Interviewer: How does a small protein grip a surface that mixes greasy side chains with polar groups already satisfied by water? That is the problem on 4a-hydroxytetrahydrobiopterin dehydratase from Flavobacteriales.

The target sequence: MNDWIIIKNRLVKEFIFKDFMESVKFINQVAEEAELLNHHPTLINTYNKVKVELWTHTVDEITELDYLLKEKIEKINSSLSK

The starting minibinder, 63 residues long: MEEYEVIVSIVRTEKGVDVIIDFNDGEYEHLFYKKHGDDNFLFDVFRRMEEKGKKPVIKIIFH

In silico complex, binder last:
């Protein structure tokens, strides 16, 4: 399992699921958390793969909100992997 | 296998959810969903790109 890396002031991680249906479930749950926090990621989906990019648009940097969303996303992934 | 970027912009409003799909070839699609539980647009994007003989890389942007 890949860890988050920092690329061009973005937190980036690629998640791999068993099929497209699972990647869609992940995307939807991430979207729900993003709405709750009023803080949104960029998601890049290719079949069973979802790449997540986190940063704060207004300052073009990684902030505490990005790390909070990162923690929420990791919980979502962990719950789906079971 | 030819990868092809599709940009999906999601705009959530009090009236519902607007989904704007940029196929990156001059074609656009605008879908509207009135409420929760109508999350089929990703399957629609995937199916439409397969019909074009392309493998989609779907970039999703929430506004």
């Amino acid at each position: 399992m890949n860890d988050w890396i920092i690329i061009k002031n973005r937190l980036v991680k690629e998640f791999i699921f068993k099929d497209f249906m699972e990647s869609v479930k992940f995307i939807n749950q991430v979207a729900e958390e993003a709405e709750l926090l009023n803080h949104h990621p960029t998601l890049i989906n290719t079949y069973n793969k979802v790449k997540v990019e986190l940063w704060t648009h207004t300052v073009d940097e990684i902030t505490e909100l990005d790390y909070l969303l990162k923690e929420k996303i990791e919980k979502i992934n962990s719950s789906l992997s079971k | 296998m030819e990868e092809y970027e599709v940009i999906v912009s999601i705009v959530r409003t009090e009236k519902g959810v607007d989904v704007i799909i940029d196929f990156n070839d001059g074609e656009y699609e605008h879908l509207f969903y009135k409420k929760h539980g109508d999350d089929n647009f990703l399957f629609d994007v995937f199916r439409r790109m397969e019909e074009k003989g392309k493998k989609p890389v779907i970039k999703i942007i929430f506004h």

Designer: It has to cover nonpolar surface while replacing the hydrogen bonds that water gives up. All structures and binding effects here are computed estimates, untested by experiment. The starting design has no reliable placement on the target.

Interviewer: What does I58H/K59F do, in the binder's fourth strand?

Designer: It ranks worse. A branched hydrocarbon becomes a polar ring and a charged side chain becomes aromatic, but neither version docks convincingly, so contacts cannot explain the result. The start remains the baseline, the design to beat.

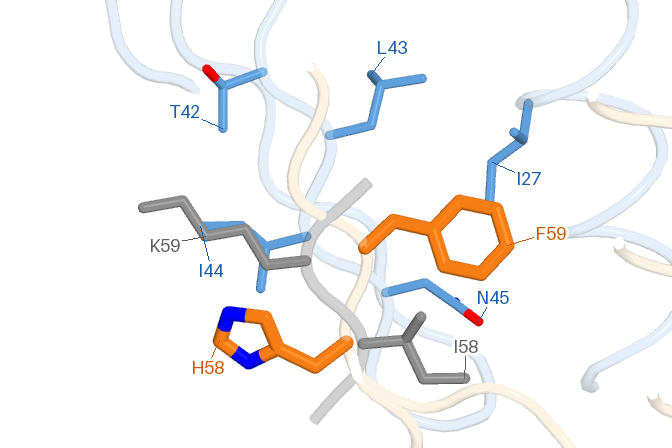
I58H/K59F with target I27, T42, L43, I44 and N45, with old side chains gray, new ones orange and target residues blue. Only one of the repeated predictions is pictured each time, with dashes for its possible hydrogen bonds; a bond that most other predictions lack is treated as absent in the text.

Interviewer: And L42R/F43I, in the binder's helix?

Designer: Predicted affinity decreases. Both swaps remove hydrophobic bulk, which might matter, but the placement is still too uncertain to say which contacts suffer. Neither is kept.

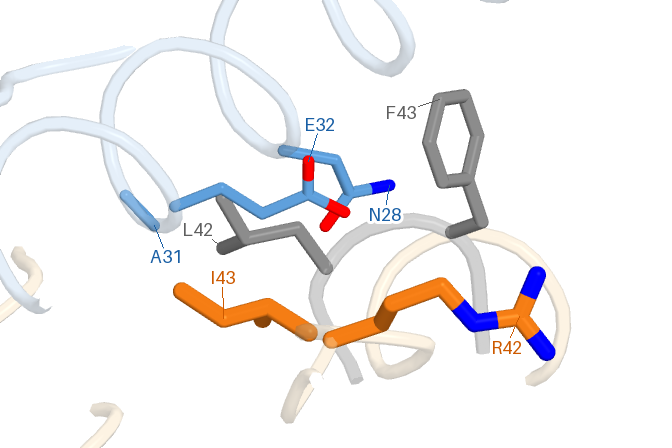
L42R/F43I with target N28, A31 and E32, the old binder superimposed on the new pose.

Interviewer: What about D39F, in the same helix?

Designer: This candidate ranks far better and becomes the baseline. The binder now has a well-defined position, with F39 lying against target I27, N28 and A31 and making a backbone hydrogen bond to that asparagine. Aspartate is costly to strip of water, so a phenyl ring probably suits this largely nonpolar patch of target helix much better.

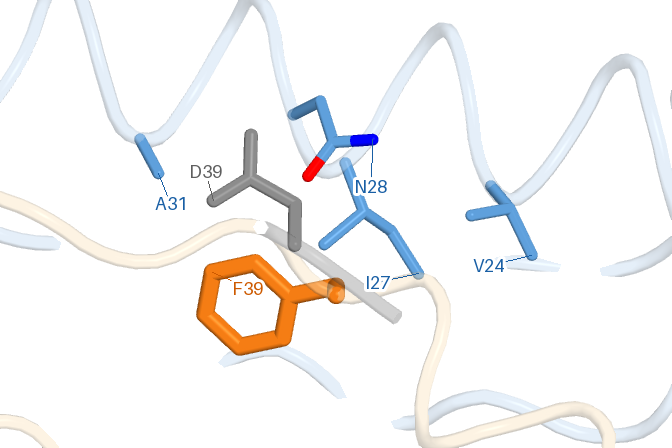
D39F with target V24, I27, N28 and A31, the old binder superimposed on the new pose.

Interviewer: How does F39Y/E50R fare, both in the helix?

Designer: Predicted binding is reduced, so the baseline stays. Y39 keeps the backbone bond to target N28 and the contact with target A31, but no longer packs against target I27 or N28, although binder L42 picks up I27. R50 loses the hydrogen bond and packing that E50 has with target Y47. Either the added hydroxyl or the charge reversal could be responsible.

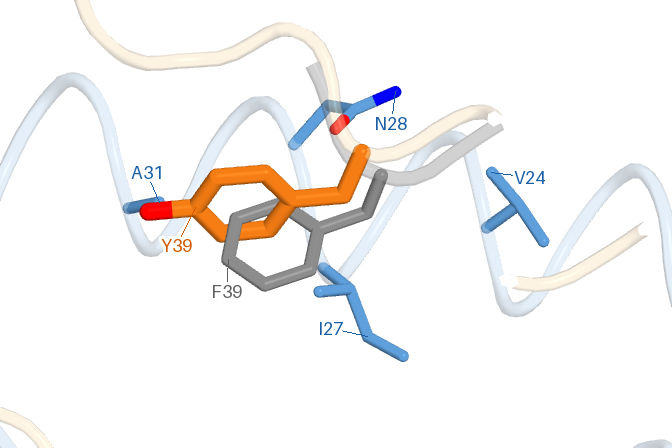
F39Y with target V24, I27, N28 and A31.

Interviewer: What happens with K55L/F62W, in the fourth strand?

Designer: Predicted affinity increases, and both swaps carry forward. L55 rests against target T46, which the lysine only grazes. W62 keeps the phenylalanine's contacts with target A31, H40 and P41, and its larger ring also reaches target L43. Added packing plausibly outweighs losing binder R12's hydrogen bond to target H40 and binder F46's contact with target N45, though neither swap can be credited alone.

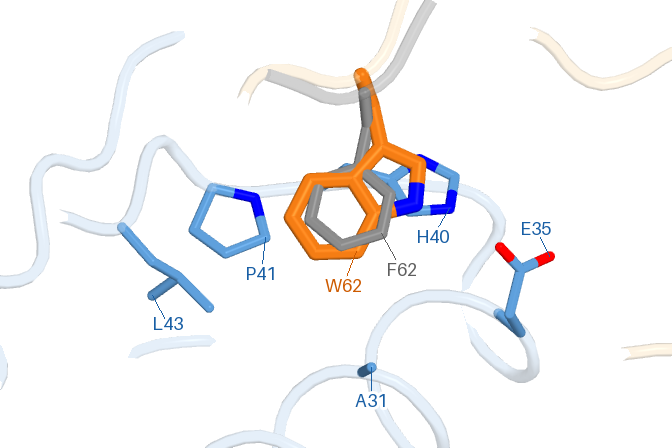
F62W with target A31, E35, H40, P41 and L43.

Interviewer: And V57I, on that strand?

Designer: Predicted binding is essentially unchanged. Valine and isoleucine both merely brush target I44, N45 and T46, so the extra carbon seems to find little to cover. Valine stays.

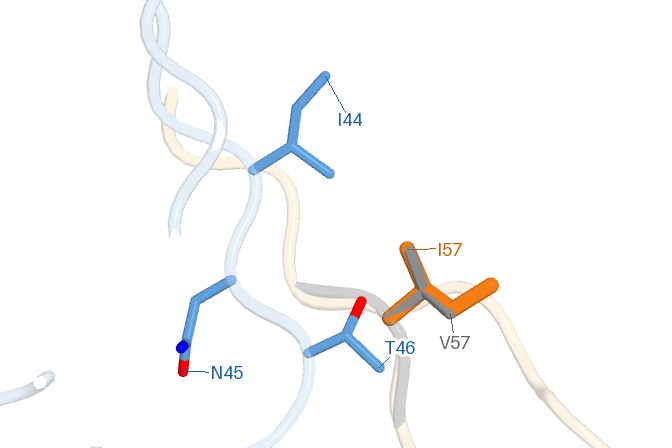
V57I with target I44, N45 and T46.

Interviewer: What comes of F39Q/W62K?

Designer: It ranks far worse and is dropped. In the baseline, F39 covers target I27 and A31, while W62 spans target A31, H40, P41 and L43. With an amide and a charged chain in their places, the binder has no dependable placement. That suggests at least one of these rings anchors the interface.

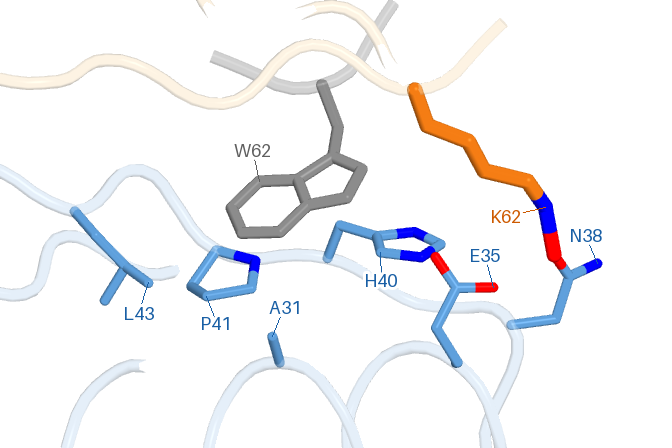
W62K with target A31, E35, N38, H40, P41 and L43.

Interviewer: How about G37V, in the loop before the binder's helix?

Designer: Predicted binding is improved, making this the baseline. Glycine has no lasting target contact, and valine only skims target N28. Elsewhere, binder F39 regains packing against N28, while binder R12 loses a hydrogen bond to target N38. Valine may restrict the loop and help seat the nearby ring, but that is an inference.

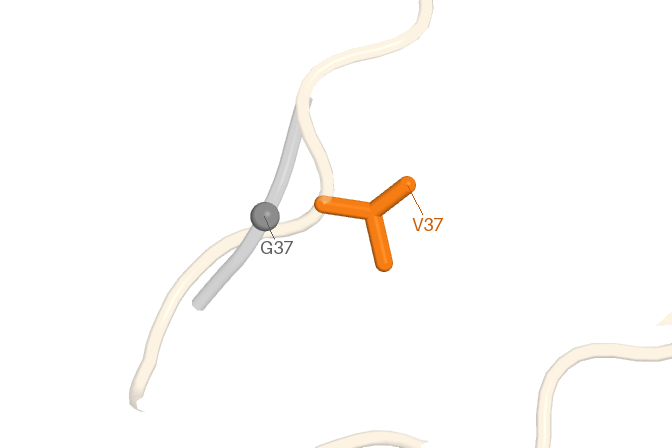
G37V, with no target residue near enough to draw.

Interviewer: What does L42R do by itself?

Designer: Predicted affinity decreases sharply, so leucine stays. L42 sits against target V24. Arginine reaches further, touching target F20, V24 and I27 and hydrogen bonding to target N45, while binder N40 loses its bond to target N28. The likely cost is placing a charge among hydrophobic side chains, which extra contacts need not repay.

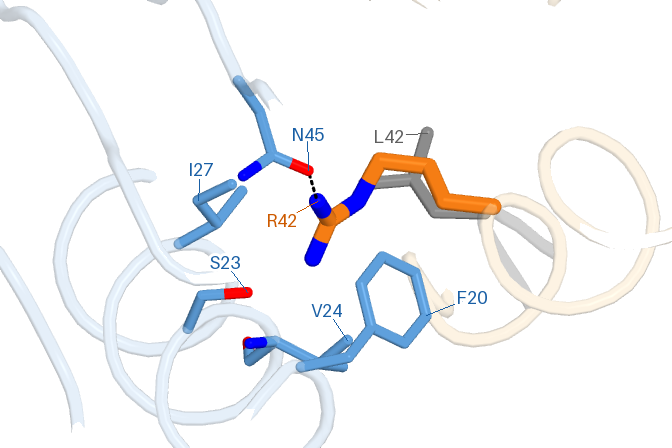
L42R with target F20, S23, V24, I27 and N45.

Interviewer: And Y4V/F46Q, in the first strand and the helix?

Designer: The pair ranks better and joins the baseline. Binder position 4 has no persistent target contact either way. Q46 retains target F20 but gives up the phenylalanine's contacts with target T46 and Y47, while binder L42 gains target I27. The helix may settle more comfortably, or V4 may act through the binder's fold. The contacts do not decide between these.

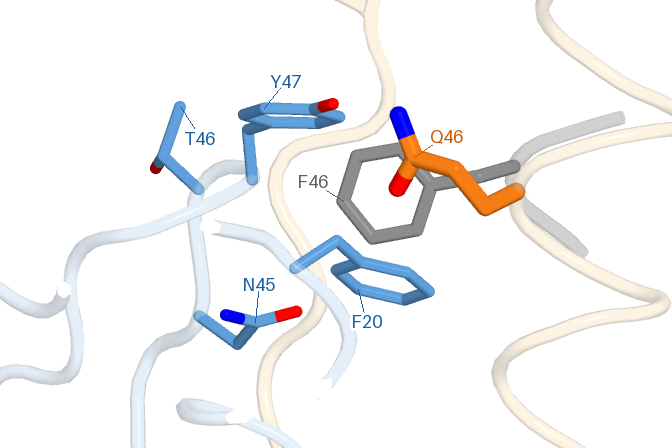
F46Q with target F20, N45, T46 and Y47.

Interviewer: What about N24G, in a binder loop?

Designer: The ranking hardly moves. Neither asparagine nor glycine engages the target steadily, which fits a neutral result. The baseline stands.

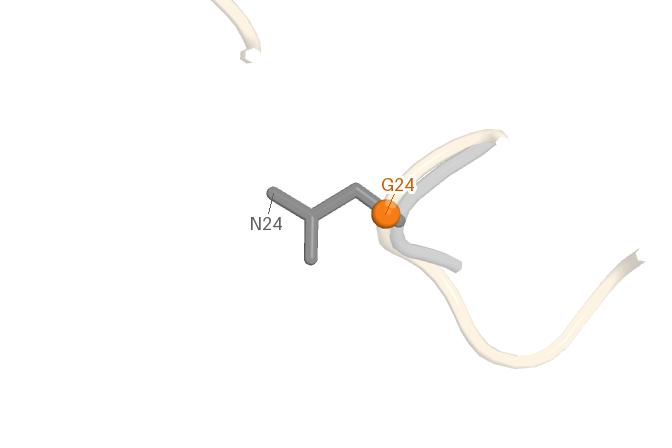
N24G, with no target residue within drawing range.

Interviewer: How does V45I, in the binder's helix, compare?

Designer: It ranks about the same and is not kept. Neither side chain holds a target contact. Binder L42 picks up target V24, with no evident benefit.

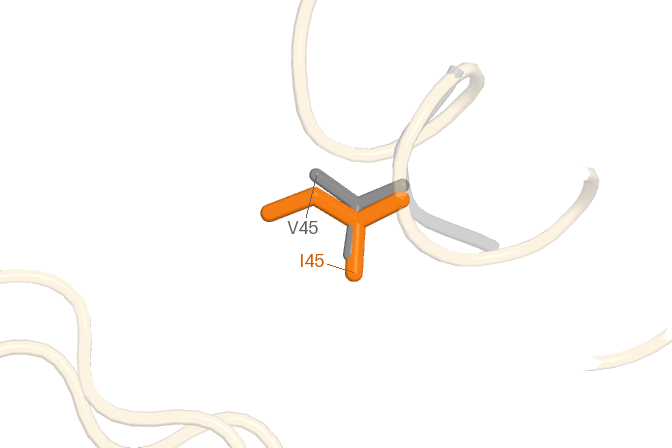
V45I, with no target residue close enough to show.

Interviewer: And D38S/V57I, pairing a loop swap with a strand swap?

Designer: Predicted affinity stays about level. Serine, like aspartate, only grazes target N28, and binder position 57 remains at the fringe of target I44, N45 and T46. Such light contact probably gives either swap little influence, and neither carries forward.

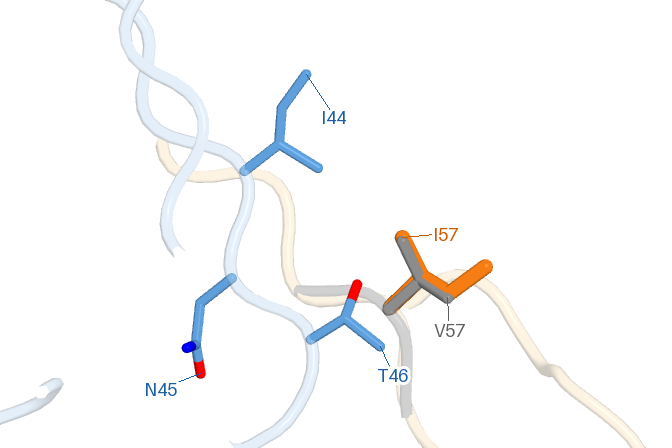
V57I with target I44, N45 and T46.

Interviewer: What is the effect of H36E, in the same binder loop?

Designer: Predicted binding is roughly unchanged. Histidine lightly touches target E35, and glutamate puts a like charge close to it. One might expect repulsion, but water or loop movement may soften it. The baseline keeps histidine.

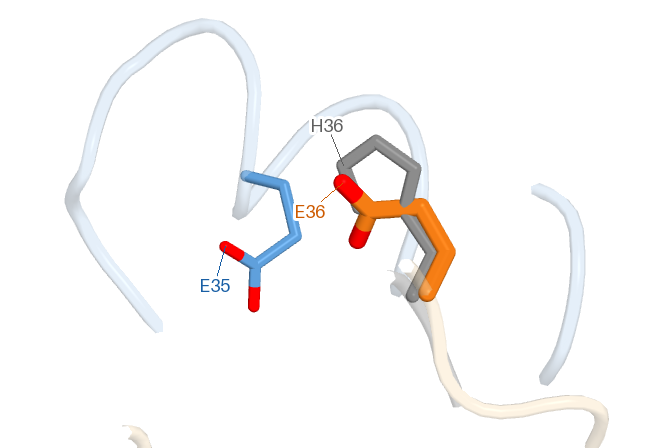
H36E with target E35.

Interviewer: How does V37P/I60Q fare, in that loop and the fourth strand?

Designer: This candidate ranks worse and is set aside. P37 loses the light touch on target N28. Q60 preserves the backbone pairing and packing with target L43 but loses isoleucine's contact with target I27. Binder F39 also loses packing against target N28, and W62 against target A31 and P41. New contacts from binder H36 to target E35 and binder K59 to target I44 apparently do not compensate. Either a polar group in the hydrophobic patch or proline's backbone constraint could unsettle the rings.

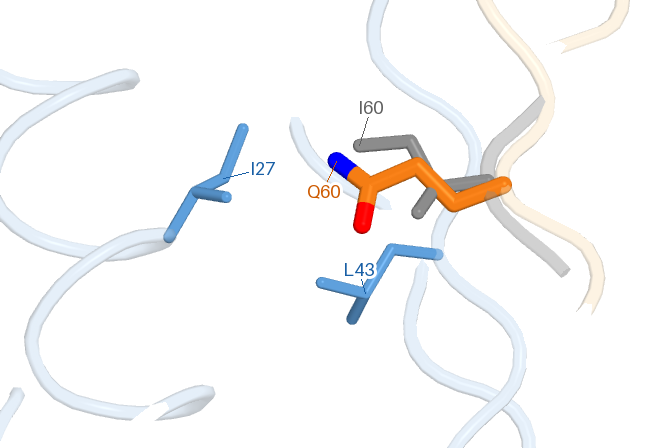
I60Q with target I27 and L43.

Interviewer: What about V57N?

Designer: There is no appreciable change in rank, and valine stays. Asparagine skirts target I44, N45 and T46 just as valine and isoleucine do, suggesting that this position cares little about polarity.

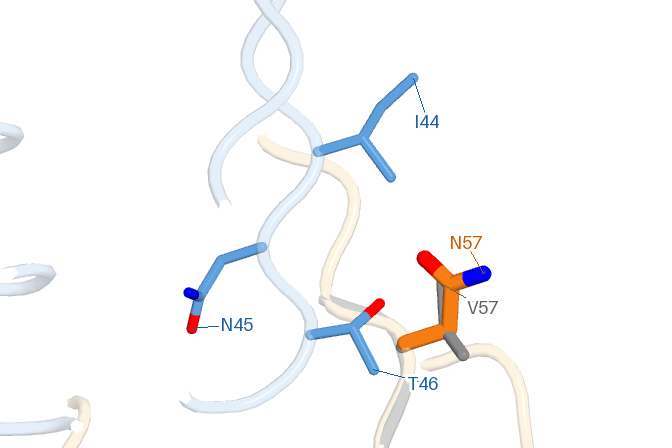
V57N with target I44, N45 and T46.

Interviewer: Which design is best overall?

Designer: The one carrying Y4V/G37V/D39F/F46Q/K55L/F62W. It ranks far better than the start, and its interface is predicted with confidence.

Its sequence: MEEVEVIVSIVRTEKGVDVIIDFNDGEYEHLFYKKHVDFNFLFDVQRRMEEKGKLPVIKIIWH

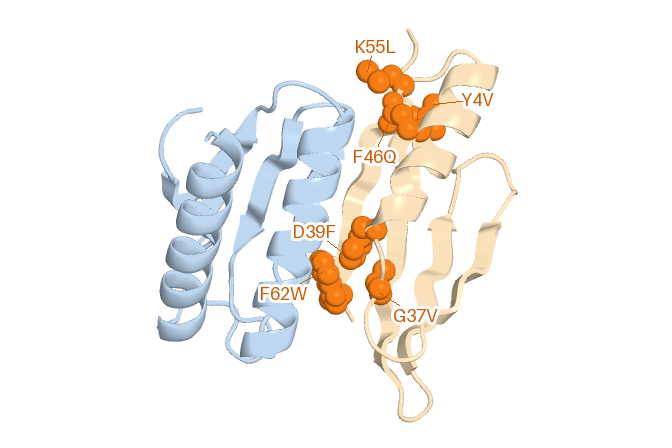
The whole final complex, with the target pale blue, the binder pale orange and side chains that differ from the start as orange spheres.

Interviewer: So what does this target want from a binder?

Designer: The predictions favor a paired strand with hydrophobic packing alongside. Binder I58 and I60 form backbone hydrogen bonds with the backbones of target N45 and L43. They also favor aromatic rings at binder positions 39 and 62: phenylalanine against target I27, N28 and A31, the best-supported single choice, and tryptophan against target A31, H40, P41 and L43.

Aliphatic side chains appear to suit binder L42 and I60, which meet target I27, and L55, which meets target T46. Binder F43 covers target F20, M21 and V24, while Q46 touches target F20 without needing a ring, and K59 lies against target T42. Binder R12 forms a salt bridge with target E35 and binder N40 hydrogen bonds to target N28, though no swap tests either.

Binder positions 24, 36, 38, 45 and 57 tolerate the swaps tried. The predictions argue most clearly against arginine at binder position 42 and, on the evidence of paired swaps only, against polar or charged replacements at 39, 60 and 62.